# Replacements in an antibody Fv against a Klebsiella transposase

Target, a Klebsiella transposase or possibly one domain of it (residues unprefixed): MKHNDFKRLVMQEMANGAVRFKVVCIDKEISLCWTNAQGFLCNSILYTVKRSRMSQCERRRLQMYRLWLKNEIP

Starting Fv (heavy chain H: and light chain L:, each numbered sequentially): VH: EVQLQQSGAELVRAGSSVKMSCKASGYTFRLYNMNWVKQRPGQGLEWIGYIFPAFGETKYNEKFKGKTTLTVDKSSSTAYMQLRSLTSEDSAVYFCARTHNSSSANSFAYWGQGTTLTVSS VL: DIQMTQTTSSLSASLGDRVTISCRASQDIKNYLNWYQQKPDGTVSLLIYYSDKLQSGVPSRFSGSGSGTDYSLTISNLEQEDIATYFCQQTNQVQLTFGGGTKLEIK

Predicted complex (target, then binder):
């Protein structure tokens, strides 16, 4: 998922009442997770880690998603 | 392709417990809610609950709290539903169903074939 | 809990007919309304989600409409394979509820 698409998704879901946004790693899937207004746990895959360990490029990408989320979402 | 394969039919005595399974393939198992649905013969659909496998978080229909336990085995991509203190009212077909995606609709896009449970006295 | 009512439990129609199945919620469900088809062999599949969105692979003769508390599923040009029971479902609240179903038969 491109960074602008990630921002759009977060802003759209937040406008619809979603809360508790976080970026997690699950089975090599780097995913955005949140709770929607109806109370359901939701997710969207951002990218997949290619190897058993995250590359420096993949780690920087994860940090970029997390930093934006920290700065823009209370 | 997404597939949900449920365990075979069960014939069990009243008062006992049963545990049925739903094996998932074709997608990242831990990232999608797995729902369970009850259908008595000739009747409608009742939502039992869901489990979010990544966190083990469950939500139950209040009617099924205390009756039902939902679990997962992440290593085998399998969801389980246990029913306890069985009565004839528990005789039904039970479906597992996965949500379409994580956003607003929370529709059940993929269904298992169903597991028939018959409870005898 | 939100009650979902399908007042018509059984419906007969002819091949080629236009059929409308109604579903009413006890409160506003904000278009969080899905439709499912259950074939006579017990197979369940999603037809419509979020009131009017057609699921991938579902024929375009199926359509959904409605808002608030009143929703409808329409089948245009009824075909033999459309013999099934149709259920609505609300997902506006976590305590998910289904309508009682509408059994469709062909004369």
């Amino acid at each position: 998922m491109k960074h602008n698409d990630f921002k759009r998704l977060v802003m759209q879901e937040m406008a619809n009442g979603a809360v508790r946004f976080k970026v997690v790693c699950i089975d090599k899937e780097i995913s955005l997770c949140w709770t929607n207004a109806q109370g359901f746990l939701c997710n969207s895959i951002l990218y997949t880690v290619k190897r058993s360990r995250m590359s420096q490029c993949e780690r920087r990408r994860l940090q970029m998603y997390r930093l934006w989320l920290k700065n823009e979402i209370p | 392709e997404v597939q949900l394969q449920q365990s075979g039919a069960e014939l069990v005595r009243a008062g006992s417990s049963v545990k049925m399974s739903c094996k998932a393939s074709g997608y990242t198992f831990r990232l999608y809610n797995m729902n369970w649905v009850k259908q008595r013969p000739g009747q409608g659909l009742e939502w039992i609950g869901y489990i979010f496998p990544a966190f083990g978080e469950t939500k139950y229909n209040e009617k099924f709290k205390g009756k039902t336990t939902l679990t997962v085995d992440k290593s085998s991509s399998t969801a389980y539903m246990q029913l306890r203190s069985l009565t004839s009212e528990d005789s039904a077909v039970y479906f597992c169903a996965r949500t379409h995606n994580s956003s607003s609709a929370n529709s059940f896009a993929y269904w298992g074939q169903g597991t028939t449970l018959t409870v005898s006295s | 809990d939100i009650q979902m009512t399908q007042t018509t439990s059984s419906l007969s129609a002819s091949l080629g007919d236009r059929v409308t199945i109604s579903c009413r919620a006890s409160q506003d469900i904000k278009n969080y309304l899905n439709w499912y088809q259950q074939k006579p062999d017990g197979t369940v599949s999603l037809l419509i989600y979020y009131s009017d969105k057609l699921q991938s692979g579902v024929p375009s003769r199926f359509s959904g409409s409605g808002s608030g508390t009143d929703y409808s599923l329409t089948i245009s040009n009824l075909e033999q394979e459309d013999i099934a029971t149709y259920f609505c479902q609300q997902t506006n609240q976590v305590q998910l509820t289904f309508g009682g179903g509408t059994k469709l038969e062909i004369k």

All structures and binding effects here come from computed models of the complex, not from measurements.

## Mutant 1

In this model, H:Thr28 to Arg, H:Ser102 to Val and L:Thr91 to Ser appear to weaken binding. The original residues, in CDR-H1, H3 and L3, only graze the target: H:Thr28 at Glu29, H:Ser102 around Asn43, and L:Thr91 at Gln38 and Phe40. The mutant cannot be placed reliably, so the contacts offer no explanation. The starting Fv remains the parent sequence.

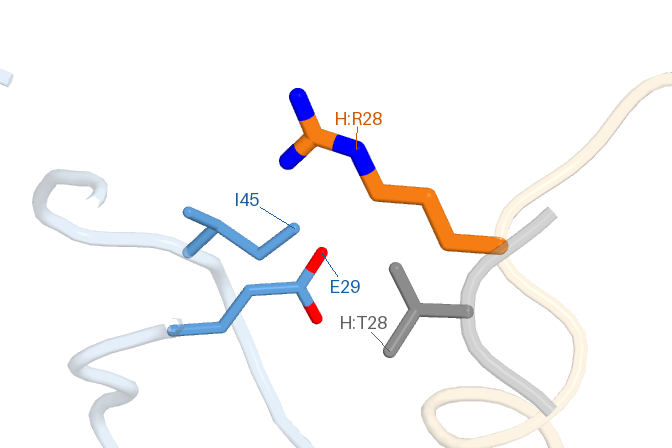
H:Thr28 to Arg near Glu29 and Ile45, with the old side chain gray, the new one orange and target residues blue. Only one of the repeated predictions is pictured each time, with dashes for its possible hydrogen bonds; only those that persist from model to model count as bonds in the text.

## Mutant 2

H:Leu31 to Arg with H:Ser103 to Thr is predicted to bind far more tightly than the parent sequence. In CDR-H1, leucine lies against Ile26, Glu29 and Ile45. Arginine keeps the Ile45 contact and a backbone hydrogen bond to Asn43, and adds further bonding to Asn43. Its long stem and polar tip plausibly suit this mixed surface.

In CDR-H3, threonine rests on Trp34, whereas serine only brushed Glu13. Nearby, H:Ser102 gains a backbone bond with Asn43 and H:Arg30 a salt bridge with Glu29. Both replacements carry forward.

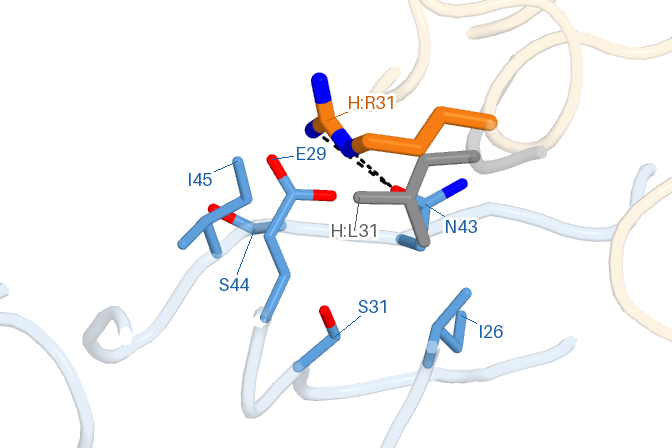
H:Leu31 to Arg among Ile26, Glu29, Asn43 and Ile45.

## Mutant 3

Under H:Asn33 to Trp, H:Phe52 to Ala and H:Phe55 to Asp, predicted affinity falls sharply. H:Asn33, in CDR-H1, normally bonds to the Leu41 backbone, while the CDR-H2 phenylalanines cover Leu41 and nearby strand residues, including Val24, Ile26 and Cys33. No dependable pose emerges. Crowding a polar site while stripping hydrophobic cover is a plausible cause, and the mutant is dropped.

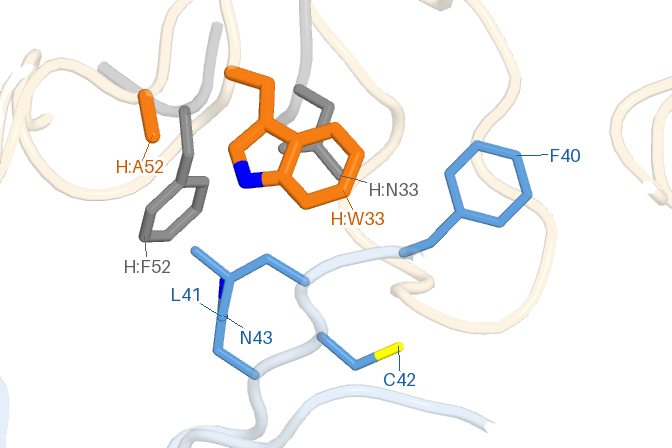
H:Asn33 to Trp and H:Phe52 to Ala beside Phe40, Leu41, Cys42 and Asn43.

## Mutant 4

The mutant with H:Asn101 to Ser and H:Ser102 to Pro, modelled with the target, is seemingly a stronger binder. Neither residue at H:101 makes a lasting contact. Proline trades serine's side-chain hydrogen bond for packing against Asn43, while the backbone pairing survives. It may stiffen CDR-H3 in a useful shape, although the two effects cannot be separated. Both join the parent sequence.

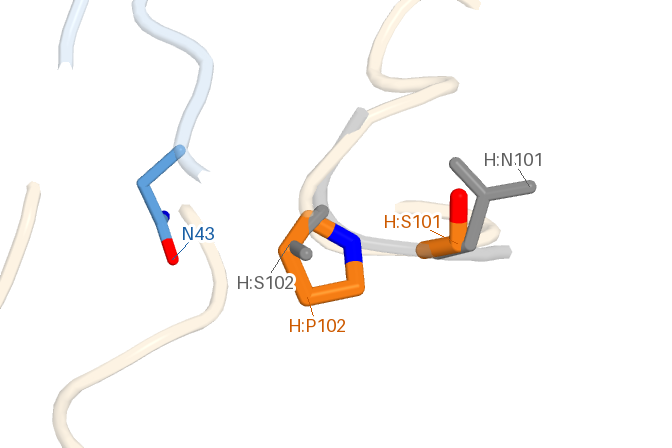
H:Ser102 to Pro and H:Asn101 to Ser, shown with Asn43.

## Mutant 5

H:Tyr50 to Lys and L:Leu96 to Pro appear to leave the modelled Fv worse at binding. These CDR-H2 and CDR-L3 positions both meet Phe40. Lysine still reaches the ring but loses tyrosine's hydrogen bonds to the Gly39 and Leu41 backbone, and proline hardly reaches it. Either loss could loosen the hold on this strand. Neither replacement is kept.

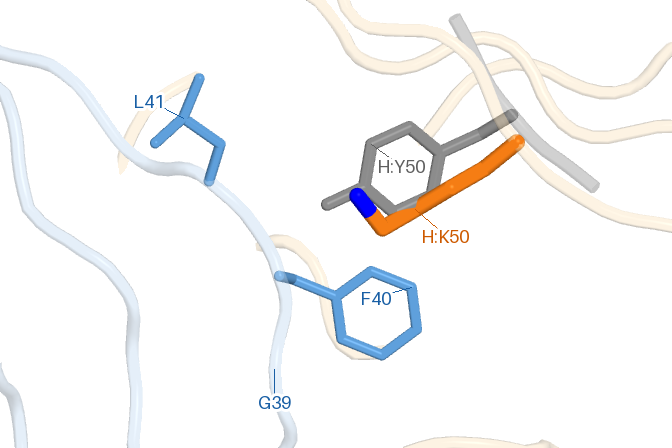
H:Tyr50 to Lys beside Gly39, Phe40 and Leu41.

## Mutant 6

With H:Phe52 to Tyr and H:Asn106 to Gly, binding is expected to be looser than in the parent sequence. Tyrosine stays against Leu41 and now hydrogen-bonds to Asn43. Glycine, lacking a side chain, gives up CDR-H3's bonds to Asn36 and Gln38 and most of this position's contact with Phe40. That probably outweighs the new bond, and the pair is set aside.

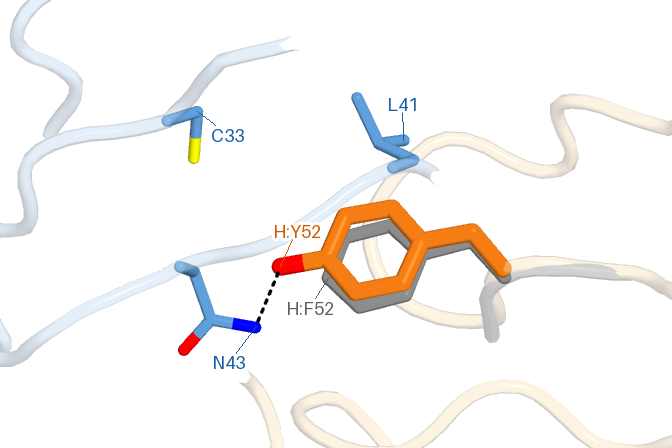
H:Phe52 to Tyr with Cys33, Leu41 and Asn43.

## Mutant 7

Under H:Arg31 to Glu, H:Glu57 to Asp and L:Leu96 to Met, computed affinity drops a long way. Aspartate in CDR-H2 and methionine preserve their positions' contacts with Leu41 and Phe40, respectively. Glutamate loses arginine's side-chain bond to Asn43 and puts negative charge beside Glu29, making repulsion the leading suspect. H:Arg30 also lets go of Ile26 and Asp27. The parent sequence stands.

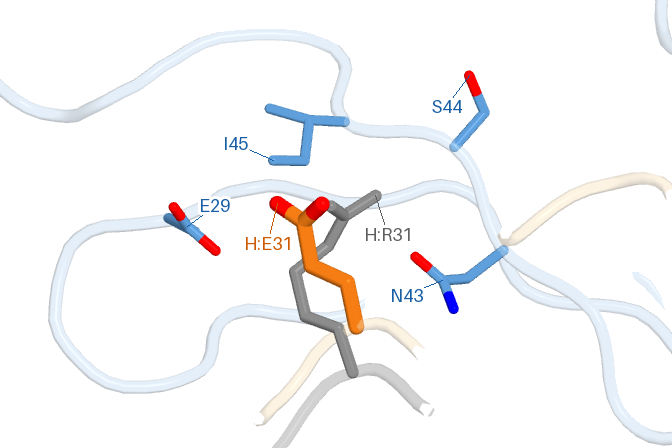
H:Arg31 to Glu near Glu29, Asn43, Ser44 and Ile45.

## Mutant 8

Modelled in complex, the mutant with H:Arg31 to Leu and H:Phe55 to Tyr looks much weaker. Leucine retains the backbone bond and Ile45 contact but cannot bond to Asn43 through its side chain. Tyrosine keeps Ile26 yet leaves Val24 and Cys33, perhaps because its hydroxyl fits that nonpolar patch poorly. H:Arg30 again leaves Ile26 and Asp27. Both replacements are discarded.

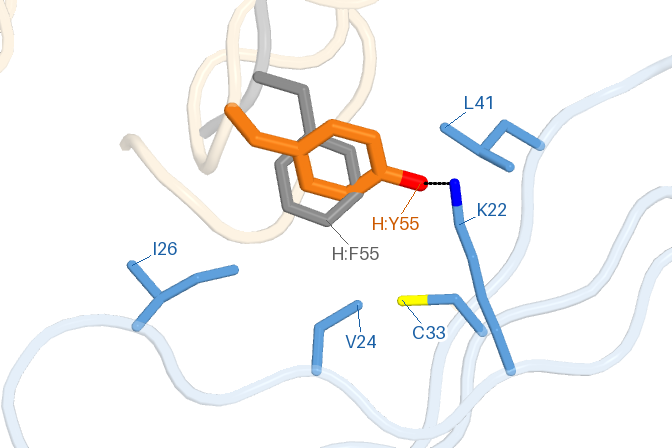
H:Phe55 to Tyr with Lys22, Val24, Ile26, Cys33 and Leu41.

## Mutant 9

In the model, H:Arg31 to Tyr and H:Phe55 to Leu seem to reduce binding. Tyrosine bonds to Glu29 and lies along Asn43 and Ile45, but lacks arginine's side-chain bond to Asn43. The smaller leucine holds Ile26 without reaching Val24 or Cys33. A new salt bridge from H:Glu57 to Lys22 apparently fails to compensate, so the parent sequence is unchanged.

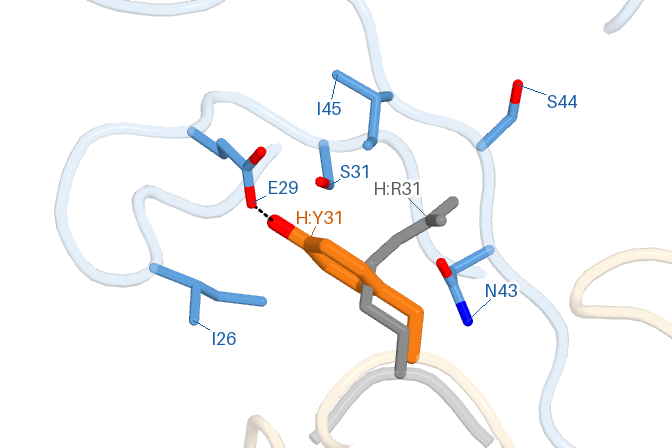
H:Arg31 to Tyr among Ile26, Glu29, Asn43 and Ile45.

## Mutant 10

H:Arg31 to Asn, H:Ala105 to Phe and H:Asn106 to Leu give a predicted binder far looser than the parent sequence. Its position on the target is too uncertain to read new contacts. From the old ones, asparagine may be too short at H:31, phenylalanine may crowd CDR-H3 against Phe40, and leucine cannot form the side-chain bonds to Asn36 and Gln38. None is retained.

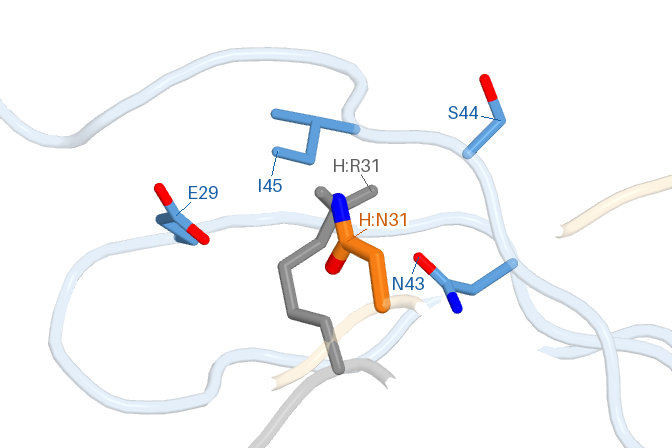
H:Arg31 to Asn, shown with Glu29, Asn43, Ser44 and Ile45.

## Mutant 11

Under H:Ala54 to Gln, H:Pro102 to Tyr and L:Val94 to Glu, modelled affinity declines steeply. Glutamine in CDR-H2 still meets Ile26. Tyrosine spreads across Trp34, Cys42, Asn43 and Ser44 but forfeits the backbone pairing with Asn43. In CDR-L3, glutamate loses valine's backbone pairing with Gln38 and its snug fit at Gly39. Wider side-chain contact seems a poor exchange for these main-chain bonds, and the mutant is dropped.

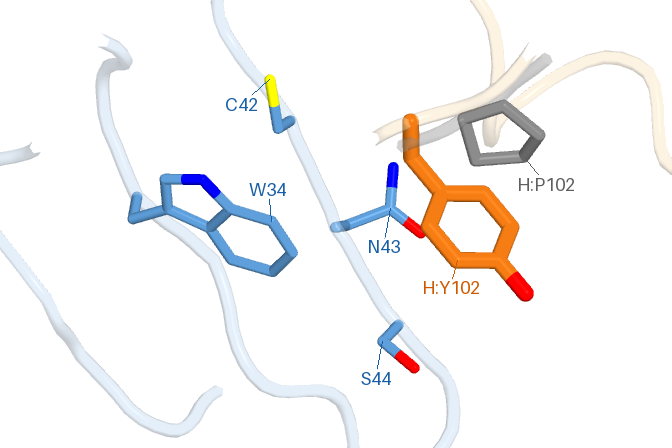
H:Pro102 to Tyr with Trp34, Cys42, Asn43 and Ser44.

## Mutant 12

The mutant combining H:Arg30 to Leu, H:His100 to Leu and H:Thr103 to Glu appears, as modelled, to bind more strongly. Leucine at H:30 keeps Ile26 but surrenders the salt bridges to Asp27 and Glu29, suggesting that they are dispensable. H:100, in CDR-H3, holds no persistent contact before or after. Glutamate exchanges threonine's Trp34 contact for a hydrogen bond and packing with Ser44, and L:Val94 gains contact with Phe40. No single replacement can take the credit, and all three enter the parent sequence.

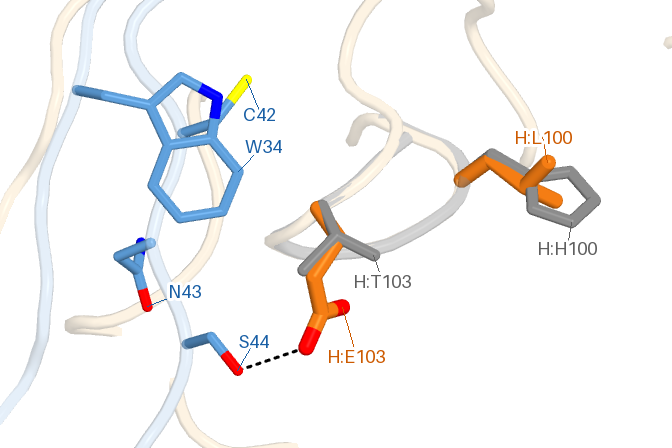
H:Thr103 to Glu and H:His100 to Leu, with Trp34, Cys42, Asn43 and Ser44.

## Mutant 13

In this model, H:Ala105 to Tyr, L:Thr91 to Arg and L:Asn92 to Ser appear to impair binding severely. Alanine and threonine sit against Phe40, whereas tyrosine finds no stable partner and arginine only skims Gln38 and Phe40. L:92, in CDR-L3, remains marginal at Gln38. H:Asn106 also loses its bonds to Asn36 and Gln38, suggesting that bulk disturbs this whole corner. The parent sequence stays.

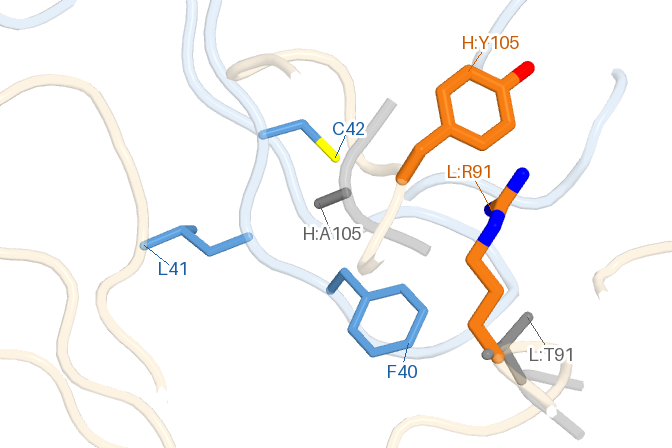
L:Thr91 to Arg and H:Ala105 to Tyr, with Phe40, Leu41 and Cys42.

## Mutant 14

H:Asn33 to Asp with H:Glu103 to Asp is predicted to loosen binding. At H:33, aspartate loses the bond to the Leu41 backbone, probably because it lacks asparagine's amide donor. At H:103, the shorter acid rests on Trp34 instead of bonding to Ser44. H:Asn106 loses its Gln38 bond too. Neither replacement is carried forward.

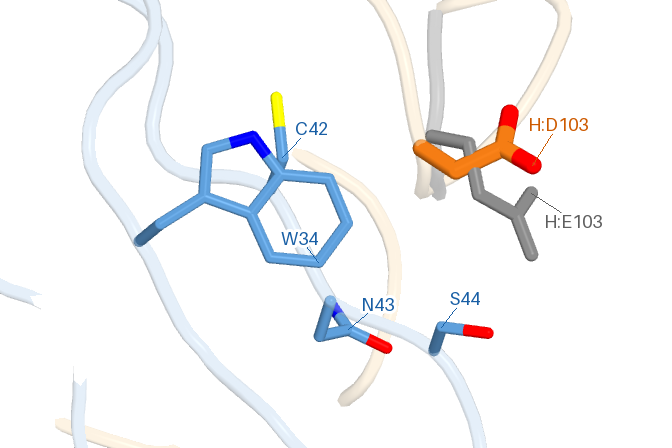
H:Glu103 to Asp near Trp34, Cys42, Asn43 and Ser44.

## Mutant 15

Under H:Phe55 to Pro and H:Asn106 to Asp, predicted affinity falls substantially. Proline abandons Val24 and Cys33 and may reshape CDR-H2. Aspartate stays against Phe40 but no longer bonds to Asn36 or Gln38, again hinting that an amide donor matters. The mutant is not kept.

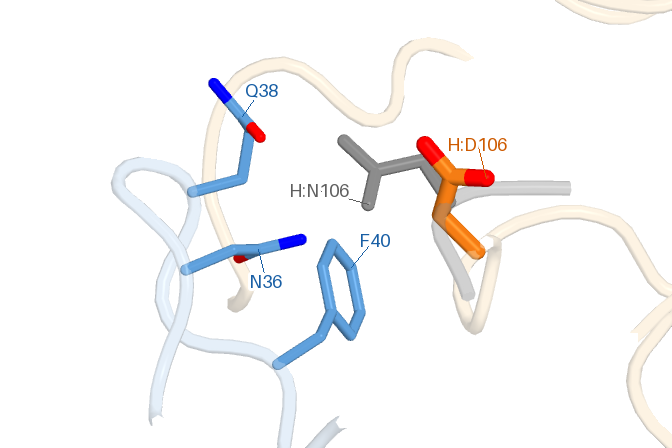
H:Asn106 to Asp beside Asn36, Gln38 and Phe40.

## The resulting design

Mutant 12 is the best overall, predicted to bind far better than the starting Fv, with moderate confidence in its interface. It carries H:Leu30, H:Arg31, H:Leu100, H:Ser101, H:Pro102 and H:Glu103, with the light chain unchanged.

Final sequence: VH: EVQLQQSGAELVRAGSSVKMSCKASGYTFLRYNMNWVKQRPGQGLEWIGYIFPAFGETKYNEKFKGKTTLTVDKSSSTAYMQLRSLTSEDSAVYFCARTLSPESANSFAYWGQGTTLTVSS VL: DIQMTQTTSSLSASLGDRVTISCRASQDIKNYLNWYQQKPDGTVSLLIYYSDKLQSGVPSRFSGSGSGTDYSLTISNLEQEDIATYFCQQTNQVQLTFGGGTKLEIK

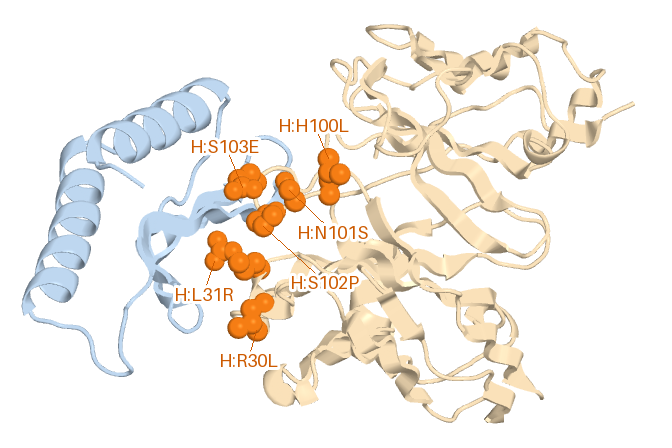
The whole final complex, with the target pale blue, the binder pale orange and side chains differing from the start as orange spheres.

## What this target wants from a binder

Since every mutant combines replacements, preferences at single positions are inferences. The predictions favor hydrogen bonding along Gln38 to Ser44, using H:Tyr50, the H:Asn33 amide, and the backbones of H:31, H:Pro102 and L:Val94. They favor arginine at H:31, which in the final model bonds to Asn43, lies against Ile45 and forms a salt bridge with Glu29. H:Glu103 has the length to reach Ser44, and the H:Asn106 amide suits Asn36 and Gln38.

Nonpolar cover completes the site: H:Phe55 on Val24 and Cys33, H:Phe52 on Leu41 and Ile26, and H:Leu30 and H:Ala54 also on Ile26. Phe40 seems best enclosed by H:Tyr50 and modest side chains at H:105, L:91, L:94 and L:96.

The models argue against an acid at H:31 beside Glu29, aspartate in place of the bonding asparagines, loss of the H:55 phenyl ring, and added bulk around Phe40 or at the expense of backbone pairing.